# A minibinder against Lysobacter RNA-binding protein S4

The starting design is a helical minibinder of 71 residues, set against RNA-binding protein S4 from Lysobacter, or possibly one domain of it. All structures and binding effects described here are computational predictions, with no experimental measurements behind them.

Target sequence: MGATRTEPATILLHKPEGYDAIRGPRPAADLVRPDTHWDGDASGVVQVPEHFKYLTPLVPLETDASGLVVLTQDRRARRRLTEDVAQIEQEFVVETRGEIAPYGLARLNHGLQFNGRALPPCKVSWQNEFRLRFALKDVQPGQLRDVCAQVGLEVVAIRRIRIGRIPLAKMPVGSWRYLPPGEKF

Starting binder sequence: MDKKEEKKRKKVKKLVKELENDEEFKAFLKENGLDLDFMQYKEANYDLLITLYLEDEEFRKFMKKLLKKKQ

The two are predicted to dock like this:
Amino acid sequence: MGATRTEPATILLHKPEGYDAIRGPRPAADLVRPDTHWDGDASGVVQVPEHFKYLTPLVPLETDASGLVVLTQDRRARRRLTEDVAQIEQEFVVETRGEIAPYGLARLNHGLQFNGRALPPCKVSWQNEFRLRFALKDVQPGQLRDVCAQVGLEVVAIRRIRIGRIPLAKMPVGSWRYLPPGEKF
Amino acid sequence: MDKKEEKKRKKVKKLVKELENDEEFKAFLKENGLDLDFMQYKEANYDLLITLYLEDEEFRKFMKKLLKKKQ
């Protein structure tokens, strides 16, 4: 068998809370199976067994958060999401509890510190009375919980709904789809 | 942002610049968790303060009070 070349796959998973995105005792990668493929996948990619081998999980997400996780066999996607990831906007929905402090929404957009450093501006808005939508670059572990706490809000849940141009969309929790050919983060 | 909103924001920016080194203004900002690092994110700091002036009555009243003192 010479080198049989299958187009490398990039897989978009809707991670449930409690699974480890990159490393840990409960890997989200375990949810990427033939039987968990989203029926709504419109990529046109034909599923083959080779797509489930040597998938590299990328773009960290807290174990307790849910939402979009990337697993890839594609060296270009890996390079993009490791070398350029700080330049790629990510979007989160954050469910909150409590009453926001004076100027809190404005401060979430800009004016807060995390780990001793002033944070760059980001986009934060209410989606409803309890849910904030964050769009930001270079998000750090623990940052969303910390900044919400600084303005008096307890974080109940975090869901990543977009990485760059690629949305989570209506994909059910625990299911996955292919990144359509030609689409990029 | 349309041209009308853009002009309004530029006018407010001038007001913010009149107060940016005012010690009472800086103290108010600190007291309210708005201790901004103008050296690092200057344009974003202005955008934040402009937005607060346009959208928050208490912030606007405070700025107008300080601007009156400078006349």

Residues numbered above 100 belong to the target, and all lower numbers refer to the binder. At one end of the site, the target's Y103 is surrounded by binder residues N32, L34, L52, D56 and F59. The loop after the binder's helix 2 runs past R107 and G111: the G33 backbone hydrogen-bonds to R107, L34 rests against it, and L36 touches G111.

Helix 3 lays L48 and L52 against A106 and brings A44, N45 and L48 to H110, with N45 forming a hydrogen bond. At the far end, Y41 covers H110 and the target loop from A118 to P121.

Each variant is compared with the reference, the best design up to that point, which is initially the starting design.

## The surface around H110 and P121

It would seem that F38→K/A44→Y lowers predicted affinity for the target. In the reference, F38 has no steady target contact, while A44 sits against H110 and P121. The variant cannot be placed on the target with confidence, and this pair alone does not reveal which substitution is responsible.

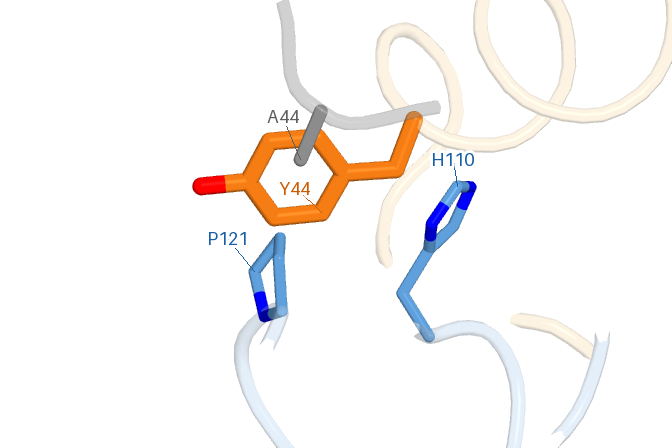
A44→Y near the target's H110 and P121, with the old side chain in gray, the new one in orange and target residues in blue. Throughout, dashed lines are the polar contacts of just the one model drawn; only those that persist from model to model count as bonds in the text.

For Y41→S/A44→K, the model returns essentially unaltered binding. Serine gives up the tyrosine's contacts with H110 and the A118–P121 loop, while lysine keeps P121 but loses H110. The contacts do not explain why these losses cost so little. The starting design remains the reference.

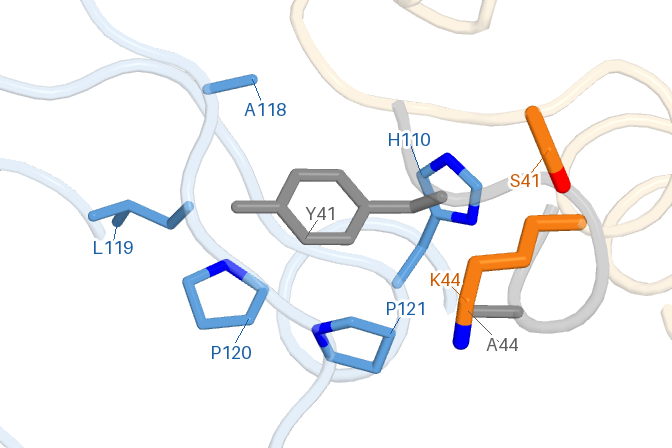
Y41→S/A44→K beside the target's H110, A118, L119, P120 and P121.

Relative to the reference, A44→Y alone is predicted to bind worse. Alanine's contacts with H110 and P121 give way to an uncertain binding mode, so tyrosine is unfavorable even without the change at position 38. A plausible reading is that a flexible lysine can bend away from this spot, whereas a broad, rigid ring cannot.

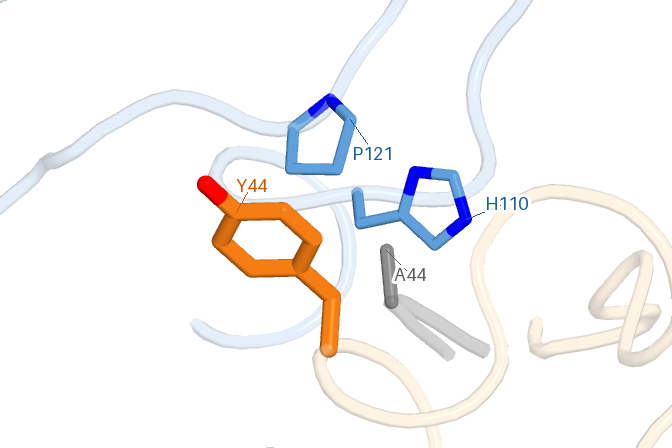
A44→Y with the target's H110 and P121.

## The residues surrounding Y103

If the binder acquires N32→Y, the complex is expected to be much less stable. N32, in helix 2, lies against Y103, and the tyrosine variant has no reliable placement. Two aromatic rings can pack well together, but this position may lack room for the larger side chain.

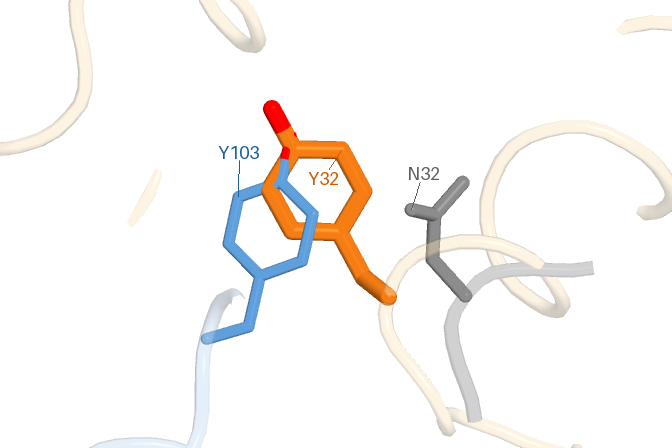
N32→Y beside the target's Y103, with the variant overlaid on the earlier design's pose.

L52→M appears to lower predicted affinity. Leucine touches both Y103 and A106 from helix 3, whereas methionine leaves the arrangement of the complex uncertain. Both are hydrophobic and similar in size, which suggests that leucine's branched, less flexible shape matters here.

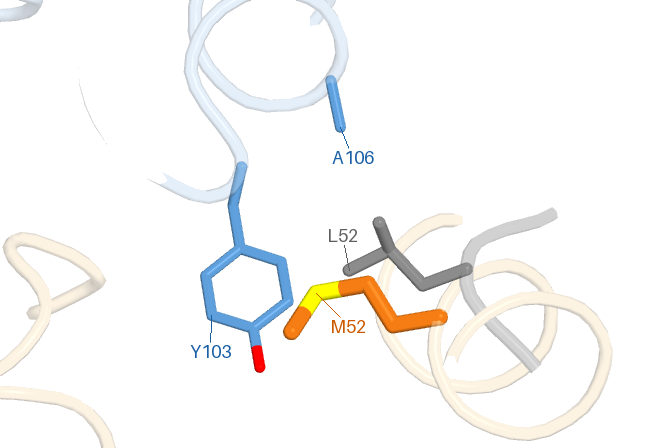
L52→M with the target's Y103 and A106.

The model's result for L34→F is greatly improved binding. Phenylalanine keeps the same partners as leucine, Y103 and R107. Its flat ring probably fits them better, since it can pack against both an aromatic ring and an arginine side chain.

The neighboring contacts also shift. The N32 backbone now hydrogen-bonds to R107, while D35 forms a backbone-to-backbone hydrogen bond with G111 and touches Q113. Y41 loses its contact with P121. One side chain thus seems to settle a whole stretch of loop against the target. This variant becomes the reference.

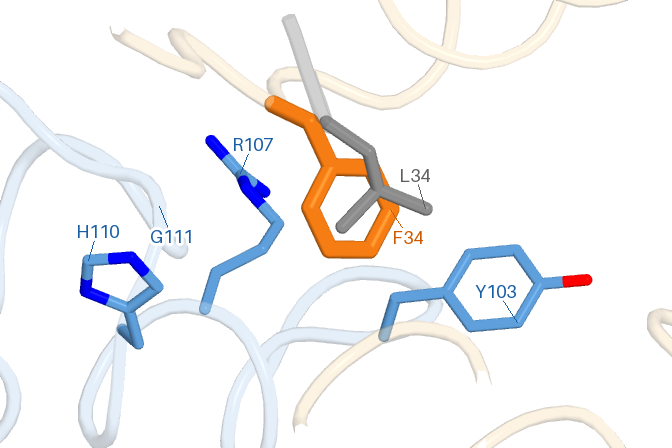
L34→F among the target's Y103, R107, H110 and G111.

## Helix 3 and the flanks of the site

Against the F34 reference, A44→Y is predicted to bind far worse. Alanine still touches H110 and P121, and tyrosine again yields no dependable complex. The change at position 34 has apparently made no room for a ring here.

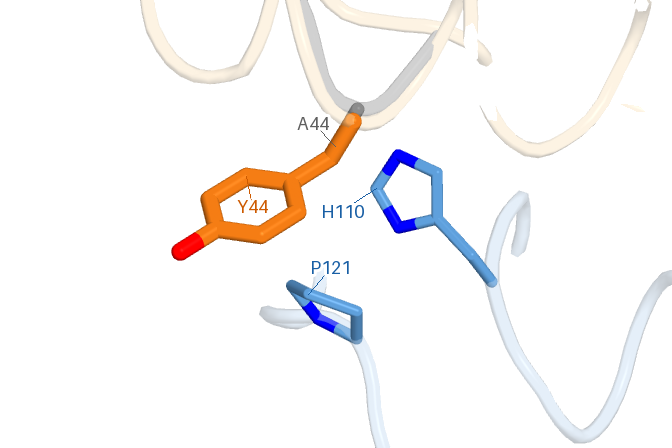
A44→Y next to the target's H110 and P121.

With N32→D, the complex is expected to be far less stable. N32 rests on Y103 and bonds to R107 through its backbone, but the aspartate variant cannot be positioned reliably. Aspartate is nearly the same shape as asparagine, so size is an unlikely cause. The position may need a side chain that is neutral as well as compact, despite the positive R107 nearby.

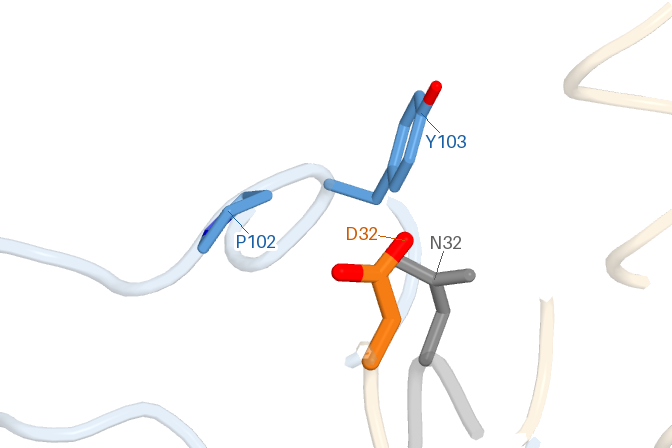
N32→D near the target's P102 and Y103.

It would seem that G33→N/A44→Y sharply lowers predicted affinity. In the reference, the G33 backbone bonds to R107 and A44 meets H110 and P121. No trustworthy pose emerges for the variant. Because A44→Y alone already carries a large penalty, the result says little about asparagine at position 33.

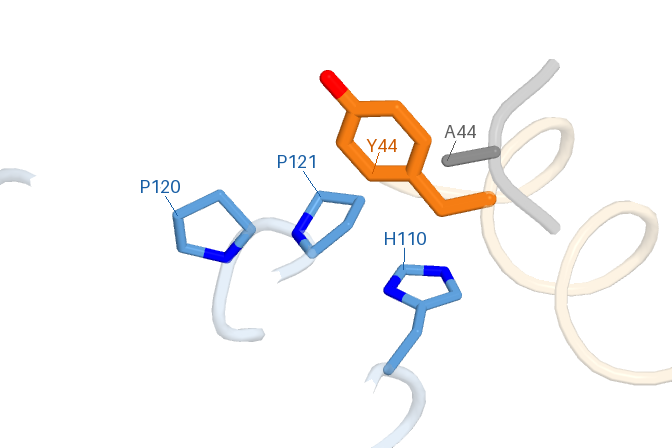
A44→Y with the target's H110, P120 and P121.

For Y41→L/D56→Y, the model reports severely impaired binding. The pair removes the ring that covers H110, A118, L119 and P120, and adds one where D56 touches Y103. The binder's placement becomes uncertain, and the effects at the two ends of the site cannot be separated.

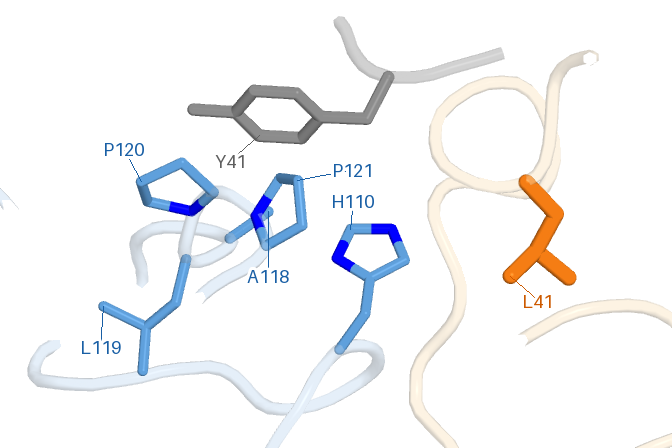
Y41→L beside the target's H110 and A118–P121 loop, with the variant overlaid on the earlier design's pose.

Relative to the reference, L48→Y is predicted to bind much worse. Leucine fits against A106 and H110 in the middle of the interface, and the variant has no well-defined bound position. A longer side chain with a polar tip probably crowds this contact.

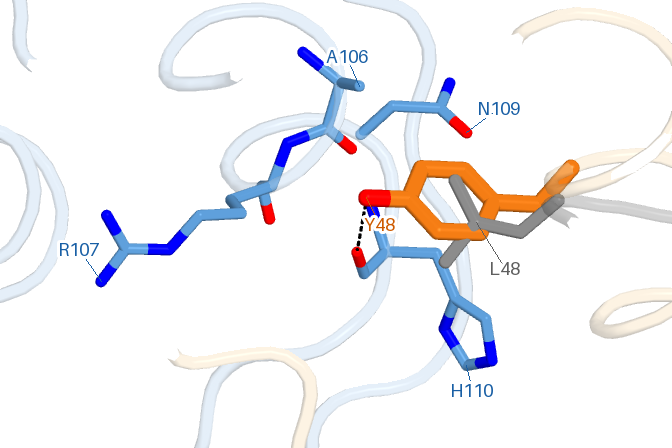
L48→Y among the target's A106, R107, N109 and H110.

Should the binder acquire Y41→D, the modelled complex becomes much less stable. Tyrosine's packing on H110 and A118–P120 gives way to an uncertain pose. A negative charge may be unwelcome against this largely nonpolar loop. Loss of the ring need not be the whole explanation, because serine was tolerated here, although alongside K44 and in the starting design.

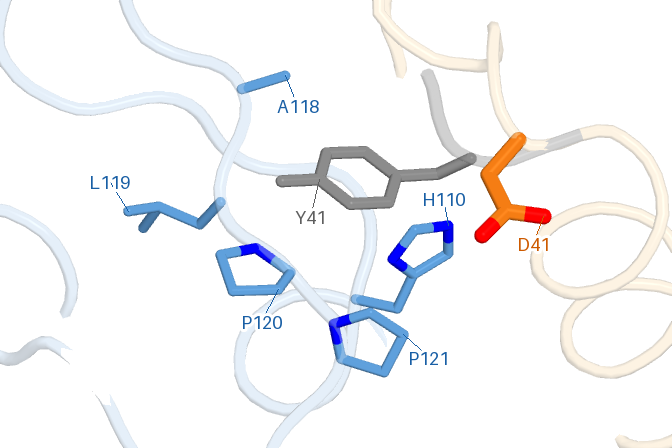
Y41→D with the target's H110, A118, L119, P120 and P121.

## The loop along R107 and G111

G33→Q/D35→Q appears to raise predicted affinity. Q33 hydrogen-bonds to R107, as glycine did through its backbone. Q35 retains aspartate's backbone bond with G111 and its packing on L112 and Q113, and adds a hydrogen bond to Q150. Glutamine's longer reach and neutral amide may suit this edge, but neither substitution can be credited separately. Both are carried into the new reference.

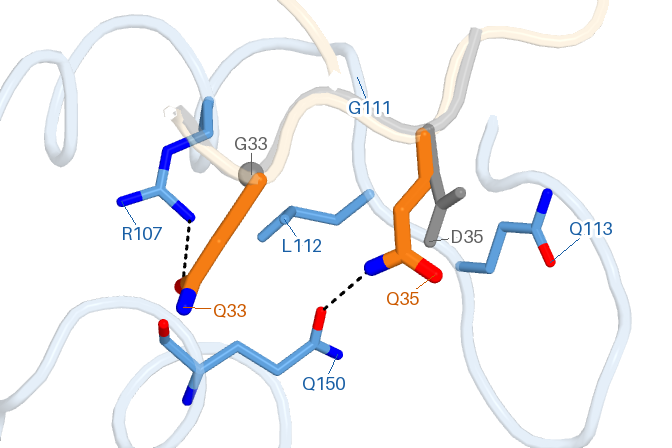
G33→Q/D35→Q with the target's R107, G111, L112, Q113 and Q150.

The model's result for F34→Y is strongly impaired binding. Phenylalanine packs against Y103 and R107, yet adding just a hydroxyl leaves no convincing pose. The ring tip may occupy a tight space where a polar group finds neither room nor a partner.

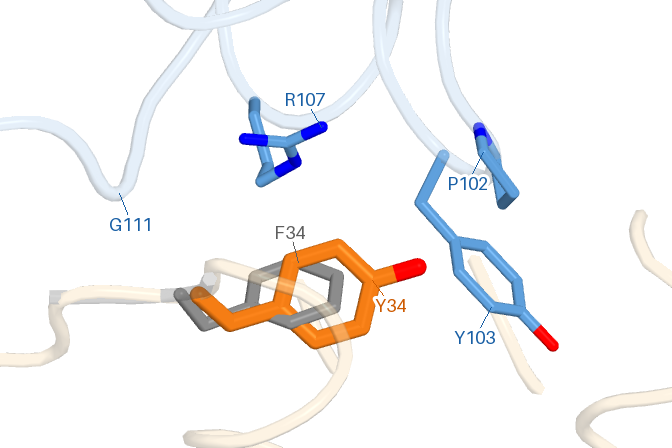
F34→Y near the target's P102, Y103, R107 and G111, with the variant overlaid on the earlier design's pose.

Relative to the reference, Q33→N is predicted to bind better. The shorter amide packs against R107 in place of glutamine's hydrogen bond, a trade that does not itself explain the gain. Asparagine readily adopts the backbone angles that glycine often takes in turns, so it may suit the loop's shape. N33 joins the reference, and its success here suggests that Y44 was the liability in the earlier G33→N/A44→Y pair.

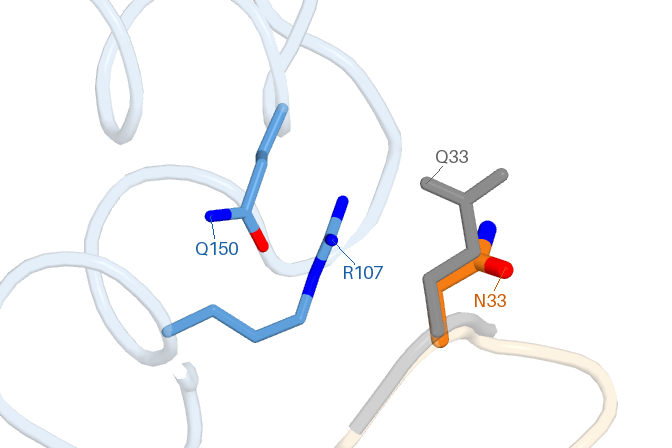
Q33→N with the target's R107 and Q150.

## The hydrogen bond to H110

Assuming the binder acquires N45→H, the complex is expected to be far less stable. Histidine preserves the hydrogen bond to H110 and also packs against it, while Y41 regains P121. These contacts do not account for the loss, and they show that touching more of the target need not improve predicted binding.

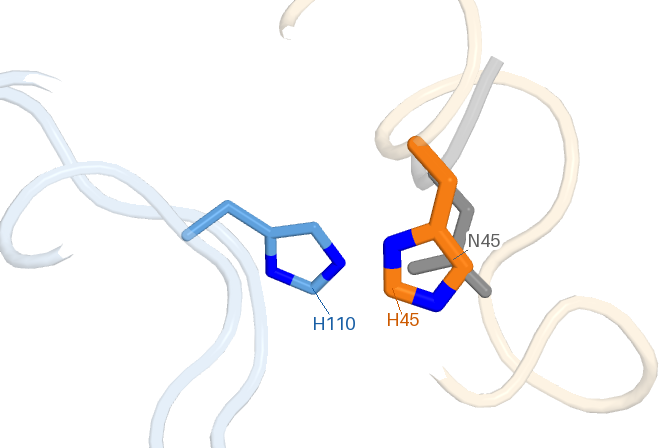
N45→H beside the target's H110.

## The resulting design

The best design overall carries G33→N/L34→F/D35→Q. It is predicted to bind far better than the starting design, with a confidently modelled interface. In that model, F28 also touches Y103 and D37 touches A118, while the bond between Q35 and Q150 is no longer seen.

Final binder sequence: MDKKEEKKRKKVKKLVKELENDEEFKAFLKENNFQLDFMQYKEANYDLLITLYLEDEEFRKFMKKLLKKKQ

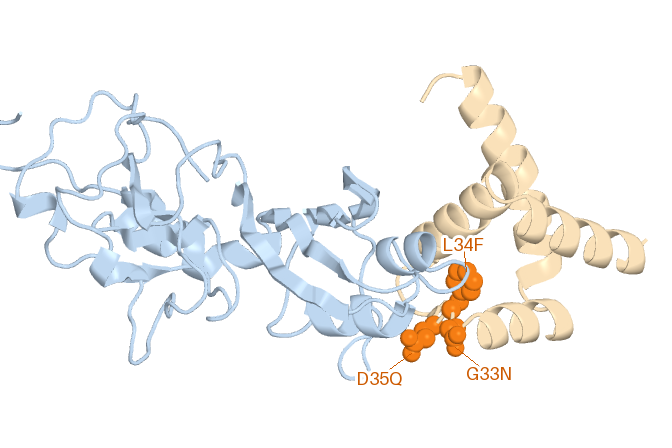
The whole final complex, with the target in pale blue, the binder in pale orange and the side chains that differ from the start as orange spheres.

## What the target wants from a binder

The predictions favor phenylalanine at binder position 34, against the target's Y103 and R107, over either leucine or tyrosine. Around it they favor neutral amides: asparagine at 32 and 33, and glutamine at 35, whose benefit is seen only as part of a pair. This stretch also supplies backbone hydrogen bonds to R107 and G111.

Along helix 3, they favor leucine at 48 and 52 over the target's A106, asparagine at 45 to bond with H110, and alanine at 44, where lysine is tolerated in one combination. Tyrosine at 41 covers the A118–P120 loop, though it may not be indispensable.

The substitutions to avoid, on these predictions, are tyrosine at 32, 34, 44 or 48, aspartate at 32 or 41, histidine at 45, methionine at 52, and the pairing of L41 with Y56.